Engineer: The target is a thiamine-binding protein domain-containing protein: MSVLLQMAMFPTDKSESKSKEVSEVIKIIKDSGMNYQLTSMATIIETSTMKEALALVEKCYLRLEELGCSRVYATLNFDIRIGHENRLKTKIESVEKHIGEVSK

The starting design is a 75-residue minibinder: SFFRRILKLLEKIFEKALKKDGTGTIKLDYPPLTVVIDGKTGIITIPLDIDKNATPEEEAAVEAALEAVIEELEQ

Predicted structure:
Amino acid sequence: MSVLLQMAMFPTDKSESKSKEVSEVIKIIKDSGMNYQLTSMATIIETSTMKEALALVEKCYLRLEELGCSRVYATLNFDIRIGHENRLKTKIESVEKHIGEVSK
Amino acid sequence: SFFRRILKLLEKIFEKALKKDGTGTIKLDYPPLTVVIDGKTGIITIPLDIDKNATPEEEAAVEAALEAVIEELEQ
Repeated sequence: MSVLLQMAMFPTDKSESKSKEVSEVIKIIKDSGMNYQLTSMATIIETSTMKEALALVEKCYLRLEELGCSRVYATLNFDIRIGHENRLKTKIESVEKHIGEVSK
Repeated sequence: SFFRRILKLLEKIFEKALKKDGTGTIKLDYPPLTVVIDGKTGIITIPLDIDKNATPEEEAAVEAALEAVIEELEQ
């Protein structure tokens, strides 16, 4: 099973951007060993189960709570395929088969 | 914690949605939460706004909304 999770997670309890707190979330994703890709608006993560994906979301949230964030906004978009793997790479390759190399 | 309880309810929703014959989109508007499940594509969209200072009543409303989604999926 391939679970693609597009996640943006950031504190909203202050009026200023919190790049340190967002960087701590990205560090947890990086250290998780899951395949991931950072983009300008979100991080895309691939897991083999929903349980793994939700455990990672929890770990990221708990880090923000530990850093003193009192309000957290997150968007979670899941794209789930049974019998698939490595879709973080293969979805881009499928597009490139039709139109050639794209920016990544 | 409230967030952990939310994630456990979401896990139940995902398990039930994956077992259901997914031939359509289910959108459940249960304030303060909206859950969209697209059975044709397997896409699930969840916006979360977690306030540590939320009242117990506000937290209970979110949990009740997710429990209602679970009940709907069980039918």

How does it sit?

Analyst: All structures and changes in binding here are predictions, not measurements. The binder's third strand pairs with a target strand, G42, I44, I46, L48 and I50 making backbone hydrogen bonds to the target's I80, F78, L76, A74 and V72. Alongside, the binder's first helix lays F3, L7, E11 and F14 against the target helix bearing M50, L54, E58 and Y61. This design is the reference until a variant beats it.

Engineer: What do F14->Y and D51->P do?

Analyst: The predicted effect is negative. F14 rests against target M50, L54 and F78, and D51 against target R71, but the variant cannot be placed reliably. Proline may distort the strand's end, though neither swap is isolated.

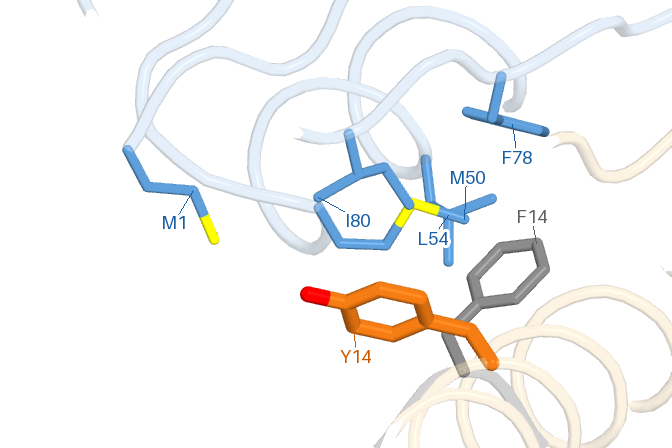
Binder F14->Y near target M50, L54 and F78, with the old side chain gray, the new one orange and target residues blue. The close-ups each come from a single predicted structure, whose polar contacts are dashed; the text goes by what most predictions agree on, which may be fewer bonds.

Engineer: And T45->N, I50->A and K52->E?

Analyst: They come out behind in the prediction. The original residues meet the target's N77, Y61 and S70, respectively. With no dependable pose for the variant, the cause stays open.

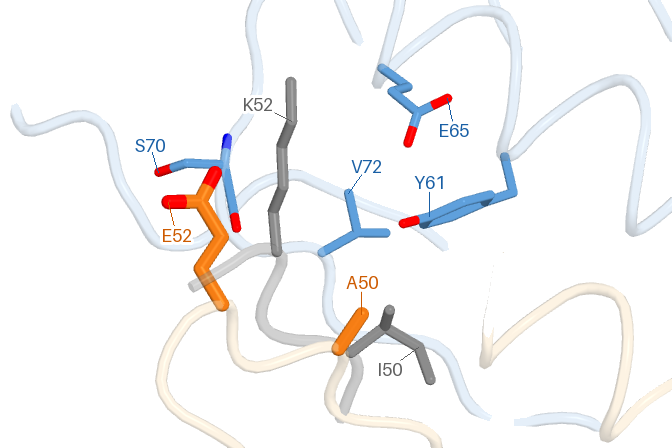
Binder I50->A and K52->E near target Y61, E65 and S70.

Engineer: How about F14->I with L48->S?

Analyst: That pair is far less likely to bind, by the model. Its placement is uncertain, but both swaps shrink hydrophobic side chains, and polar serine probably cannot cover target L76 as L48 does.

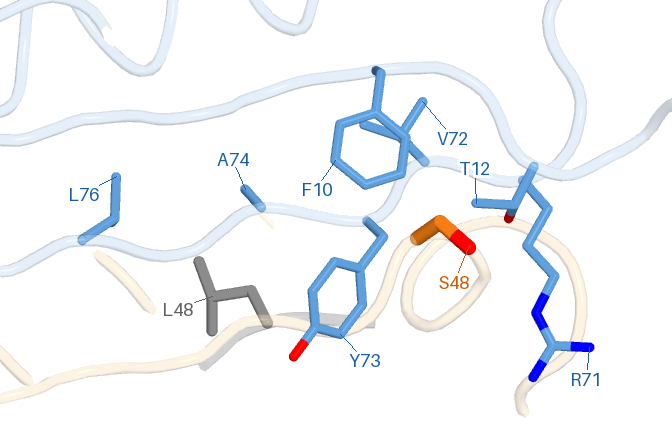
Binder L48->S, overlaid on the reference pose, near target A74 and L76.

Engineer: What about F3->M, I44->M and K52->Y?

Analyst: The predicted effect is neutral. M44 adds packing against target M50 and F78, and Y52 spreads from its loop across target Y61, E65 and C69 through V72. Meanwhile, position 3 loses target V57 and D51 stops leaning on target R71. Gains and losses may cancel, and the reference stays.

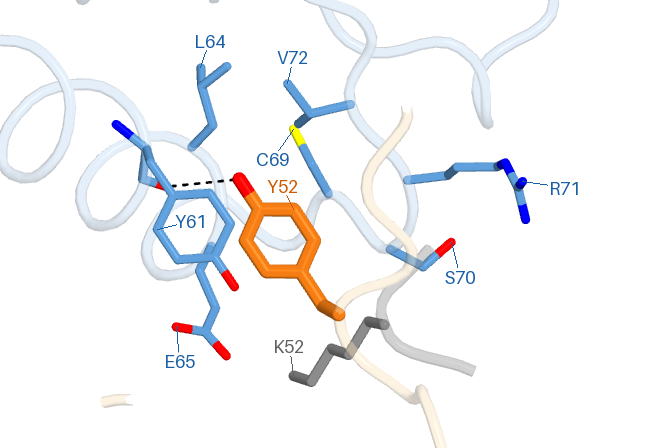
Binder K52->Y near target Y61, E65 and C69.

Engineer: Take L18->D, I44->Y and K52->H.

Analyst: The variant underperforms in silico, and its new contacts are unclear. Helix residue L18 normally touches target I80, a hydrophobic neighbor that may suit charged aspartate poorly. The other swaps could contribute too.

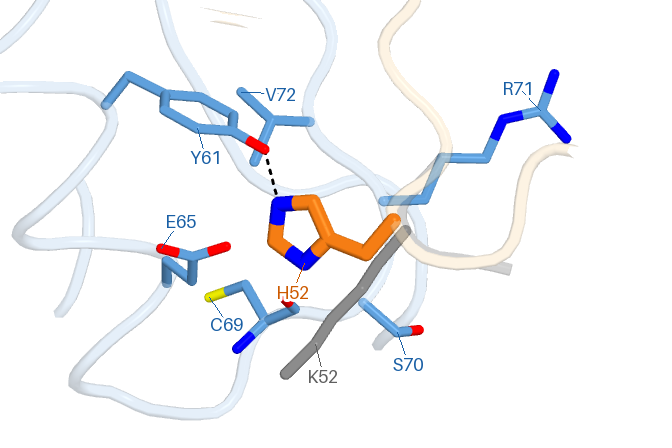
Binder K52->H near target Y61, E65 and S70.

Engineer: What happens with F3->W, L48->M and K52->N?

Analyst: They come out level in the prediction and are not kept. W3 trades target V57 and E58 for M9 and V72, while N52 hydrogen bonds to target Y61 and the C69 backbone. Possibly offsetting this, positions 48 and 50 lose their packing with target L76 and Y61.

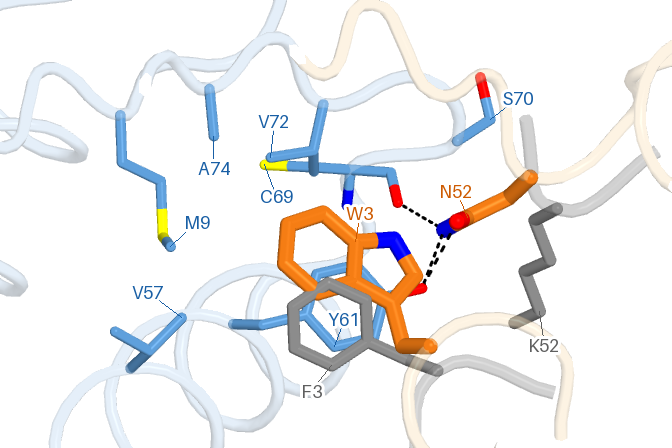
Binder K52->N and F3->W near target M9, Y61 and C69.

Engineer: And I43->L, I46->Y and D51->Y?

Analyst: By the model, binding is less likely. All three lie on the pairing strand, by target F78, L76 and R71. Bulky tyrosines might crowd that seam, but there is no trustworthy pose to confirm it.

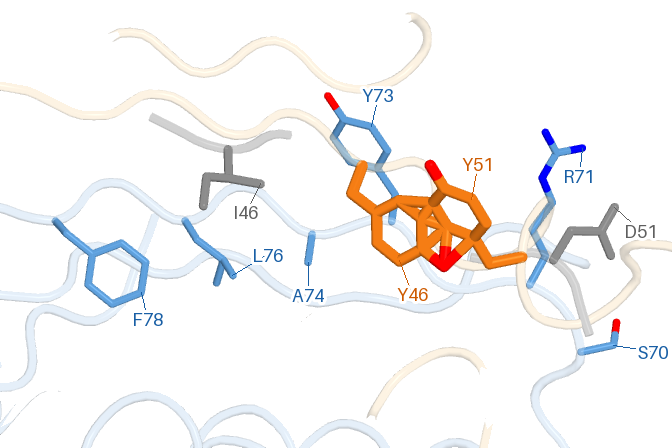
Binder I46->Y and D51->Y, overlaid on the reference pose, near target R71, L76 and F78.

Engineer: How do F14->E and I50->A fare?

Analyst: They underperform in silico. The geometry is unresolved, though glutamate would bring a charge to the target's oily M50, L54 and F78 patch, a plausible cost. Alanine also offers target Y61 less surface.

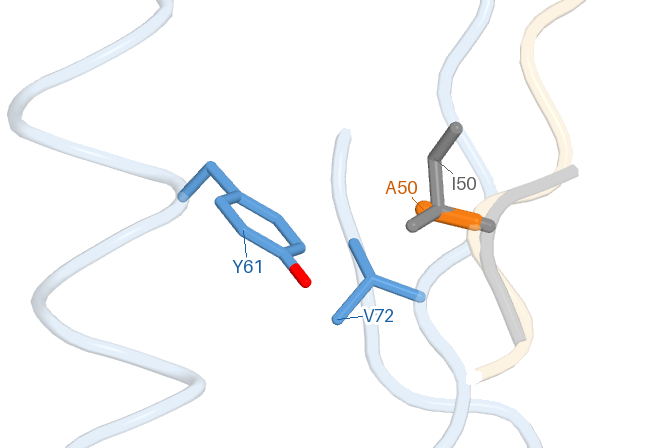
Binder I50->A near target Y61 and V72.

Engineer: What about the loop swaps D21->I and K40->D?

Analyst: The predicted effect is positive, and this becomes the reference. Neither original residue holds a target contact, nor does I21. D40 just grazes target R81, and T45 gains packing with target N77. An acid may suit that arginine better than lysine does, but the contacts explain little.

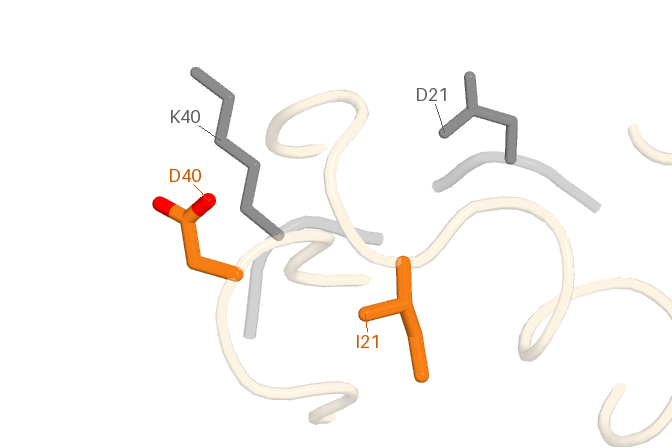
Binder swaps K40->D and D21->I.

Engineer: And L7->F with L48->P?

Analyst: The pair falls far behind in the prediction, with no clear docking arrangement. L7 ordinarily lies against target E58, and L48 pairs with target A74. Proline lacks a backbone amide hydrogen, so disrupted strand pairing is a reasonable suspicion.

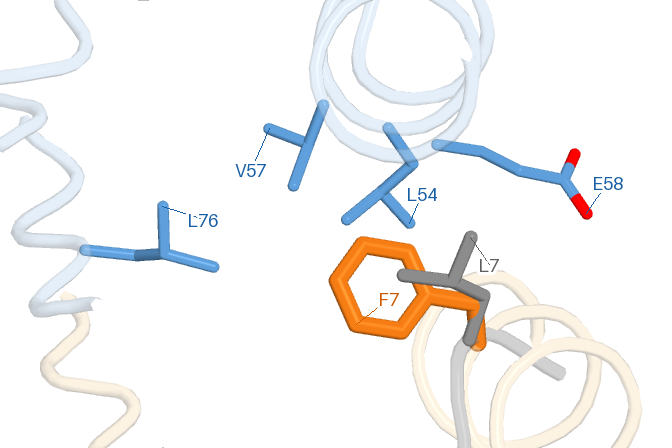
Binder L7->F near target L54, V57 and E58.

Engineer: What do R4->N and E11->I change?

Analyst: Predicted binding is about the same, so neither is kept. N4 gives up the salt bridge to target E58, and I11 only brushes target L54, where E11 meets both K51 and L54. T41 gains a hydrogen bond to target R81. Those helix charges appear dispensable here.

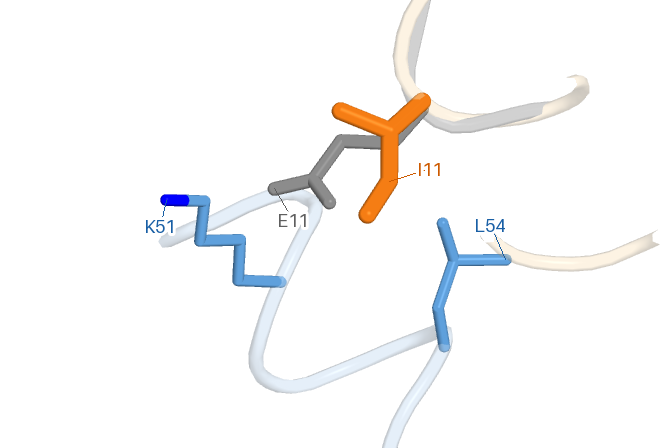
Binder E11->I near target K51 and L54.

Engineer: How about F3->L with F14->Y?

Analyst: It outperforms by a wide margin in silico and becomes the reference. L3 keeps target E58 and Y61 but releases V57. Where F14 in the outgoing reference touches only target M50, Y14 also reaches F78 and I80. Binder L18 gains target I82, and I21 gains I80 and I82. Broader hydrophobic coverage may explain the gain. Y14 also appears in the losing variant with P51, so context seems to matter.

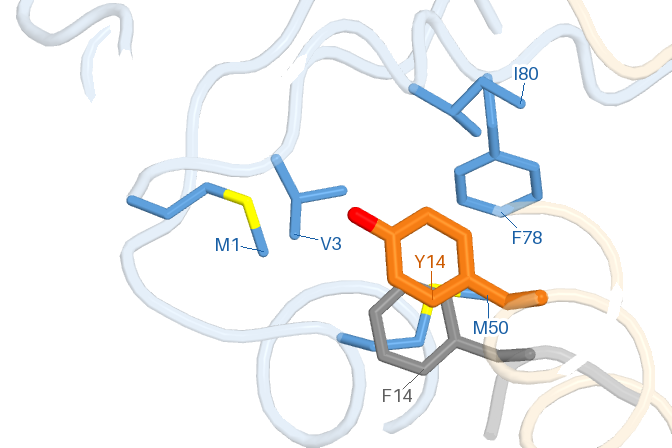
Binder F14->Y near target M50, F78 and I80.

Engineer: And D49->M with D51->I?

Analyst: The predicted effect is strongly negative. Both aspartates form salt bridges with target R71, which hydrophobic replacements cannot do. M49 and I51 instead bond to the backbone of target A74 and V72, the usual partners of binder 48 and 50, suggesting that the strand slips out of register.

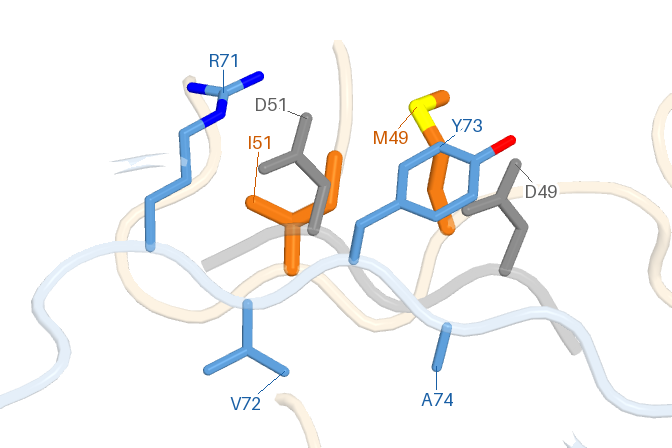
Binder D51->I and D49->M near target R71 through A74, with the old binder overlaid on the new pose.

Engineer: What of L7->V, L48->I and I50->Y?

Analyst: They come out far behind in the prediction. V7 adds target L54, and Y50 keeps target Y61 and V72, but I48 loses target L76 despite retaining its backbone bond. Binder L18 and I21 also leave target I82, and E11 loses its salt bridge to target K51. The changed shapes may unsettle the helix.

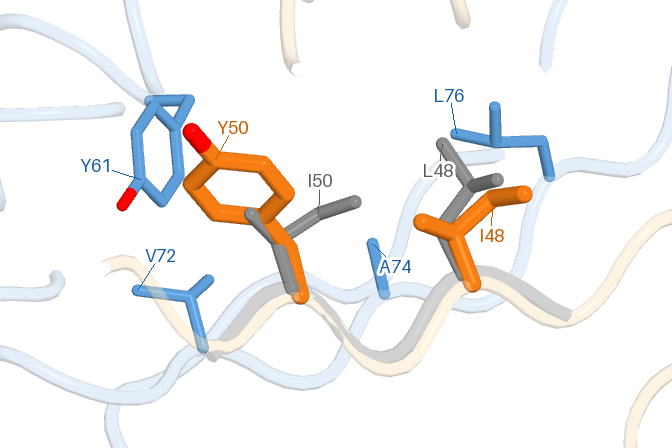
Binder I50->Y and L48->I near target Y61, A74 and L76.

Engineer: Consider L3->Y and L10->M.

Analyst: The variant ties in silico, leaving the reference unchanged. Y3 adds target L62, and helix position 10 shifts from target L54 to L76, which binder L48 relinquishes. K52 gains a salt bridge to target E65. Packing seems mostly redistributed.

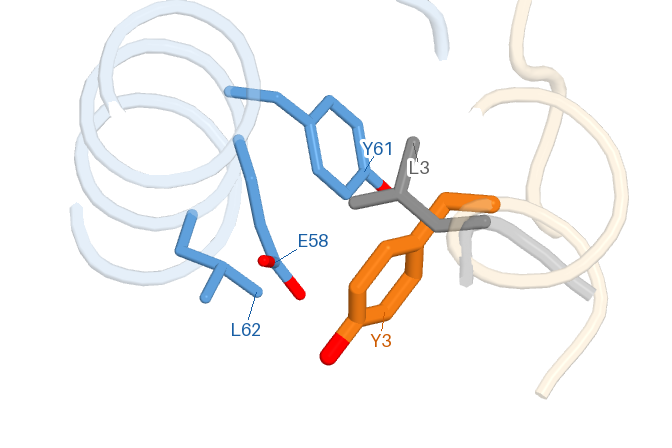
Binder L3->Y near target E58, Y61 and L62.

Engineer: And I44->L with I50->A?

Analyst: The prediction is essentially unchanged, and neither carries forward. L44 preserves contact with target F78 and I80, as A50 does with target Y61 and V72. Alanine is tolerated here, which cautions against blaming it for the earlier losses.

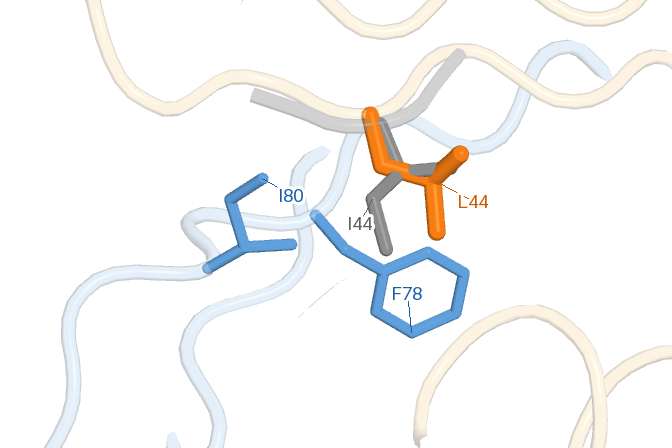
Binder I44->L near target F78 and I80.

Engineer: What about L3->K and I46->V?

Analyst: This variant is much less likely to bind, by the model. K3 exchanges packing against target E58 for a salt bridge with E65. The shorter V46 keeps its backbone bond but no longer reaches target F78, and E11's bridge to target K51 disappears. The new charge pair apparently cannot make up for these losses.

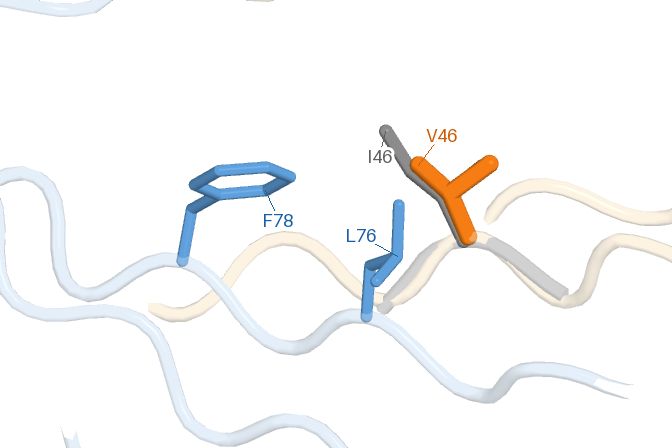
Binder I46->V near target L76 and F78.

Engineer: How do Y14->F, G42->I and T45->N fare?

Analyst: They come out far ahead in the prediction, and all are kept. I42 retains the backbone bond to target I80 and adds side-chain packing that glycine cannot supply. F14 holds target M50 and I80, trading F78 for M1, while N45 touches target N77 without the former hydrogen bond. Nearby, D40 gains a salt bridge with target R81. Filling space beside I80 plausibly helps, though no swap can be credited alone.

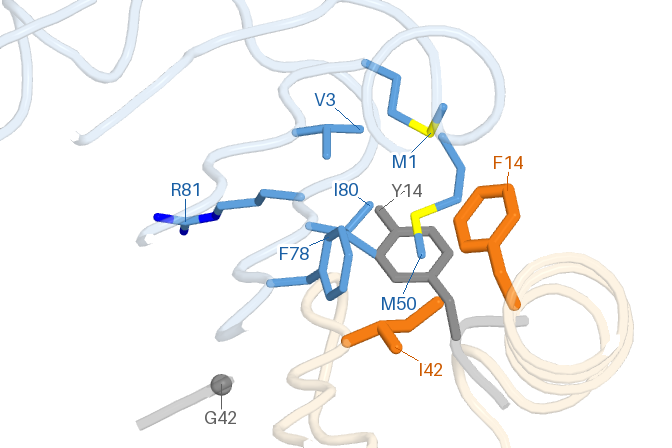
Binder Y14->F and G42->I near target M1, M50, I80 and R81.

Engineer: Which design is best overall?

Analyst: That one, far ahead of the start in the prediction and with a confidently modelled interface. It carries F3->L, D21->I, K40->D, G42->I and T45->N: SFLRRILKLLEKIFEKALKKIGTGTIKLDYPPLTVVIDGDTIIINIPLDIDKNATPEEEAAVEAALEAVIEELEQ

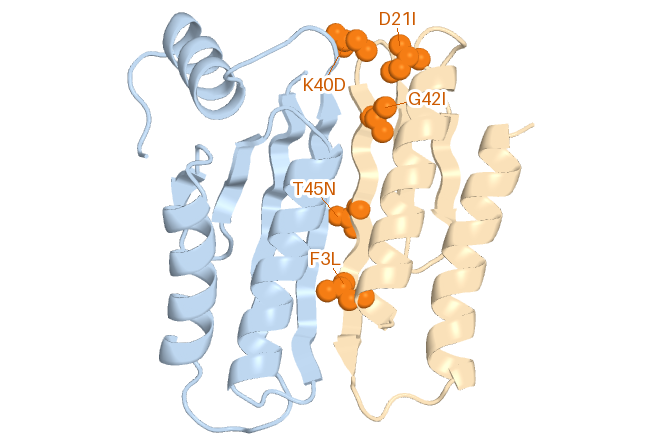
The final complex, target pale blue and binder pale orange, with side chains that differ from the start as orange spheres.

Engineer: So what does this target want from a binder?

Analyst: The predictions favor a binder strand paired in register from 42 to 50, with hydrophobic side chains covering the target's L76, F78 and I80: isoleucine at 42 and 46, isoleucine or leucine at 44, and leucine at 48. On the binder's helix, they favor an aromatic at 14 against target M50 and I80, leucine at 18 near target I82, and an uncharged, hydrophobic residue at 3 against target Y61. Acids flank the strand, with binder D49 and D51 facing target R71, and binder D40 facing target R81.

The warnings come from combined swaps, so each is an inference. The predictions favor avoiding proline in the strand, charges at binder 3, 14 or 18, smaller side chains at 46 or 48, and the loss of both acids beside the target's R71.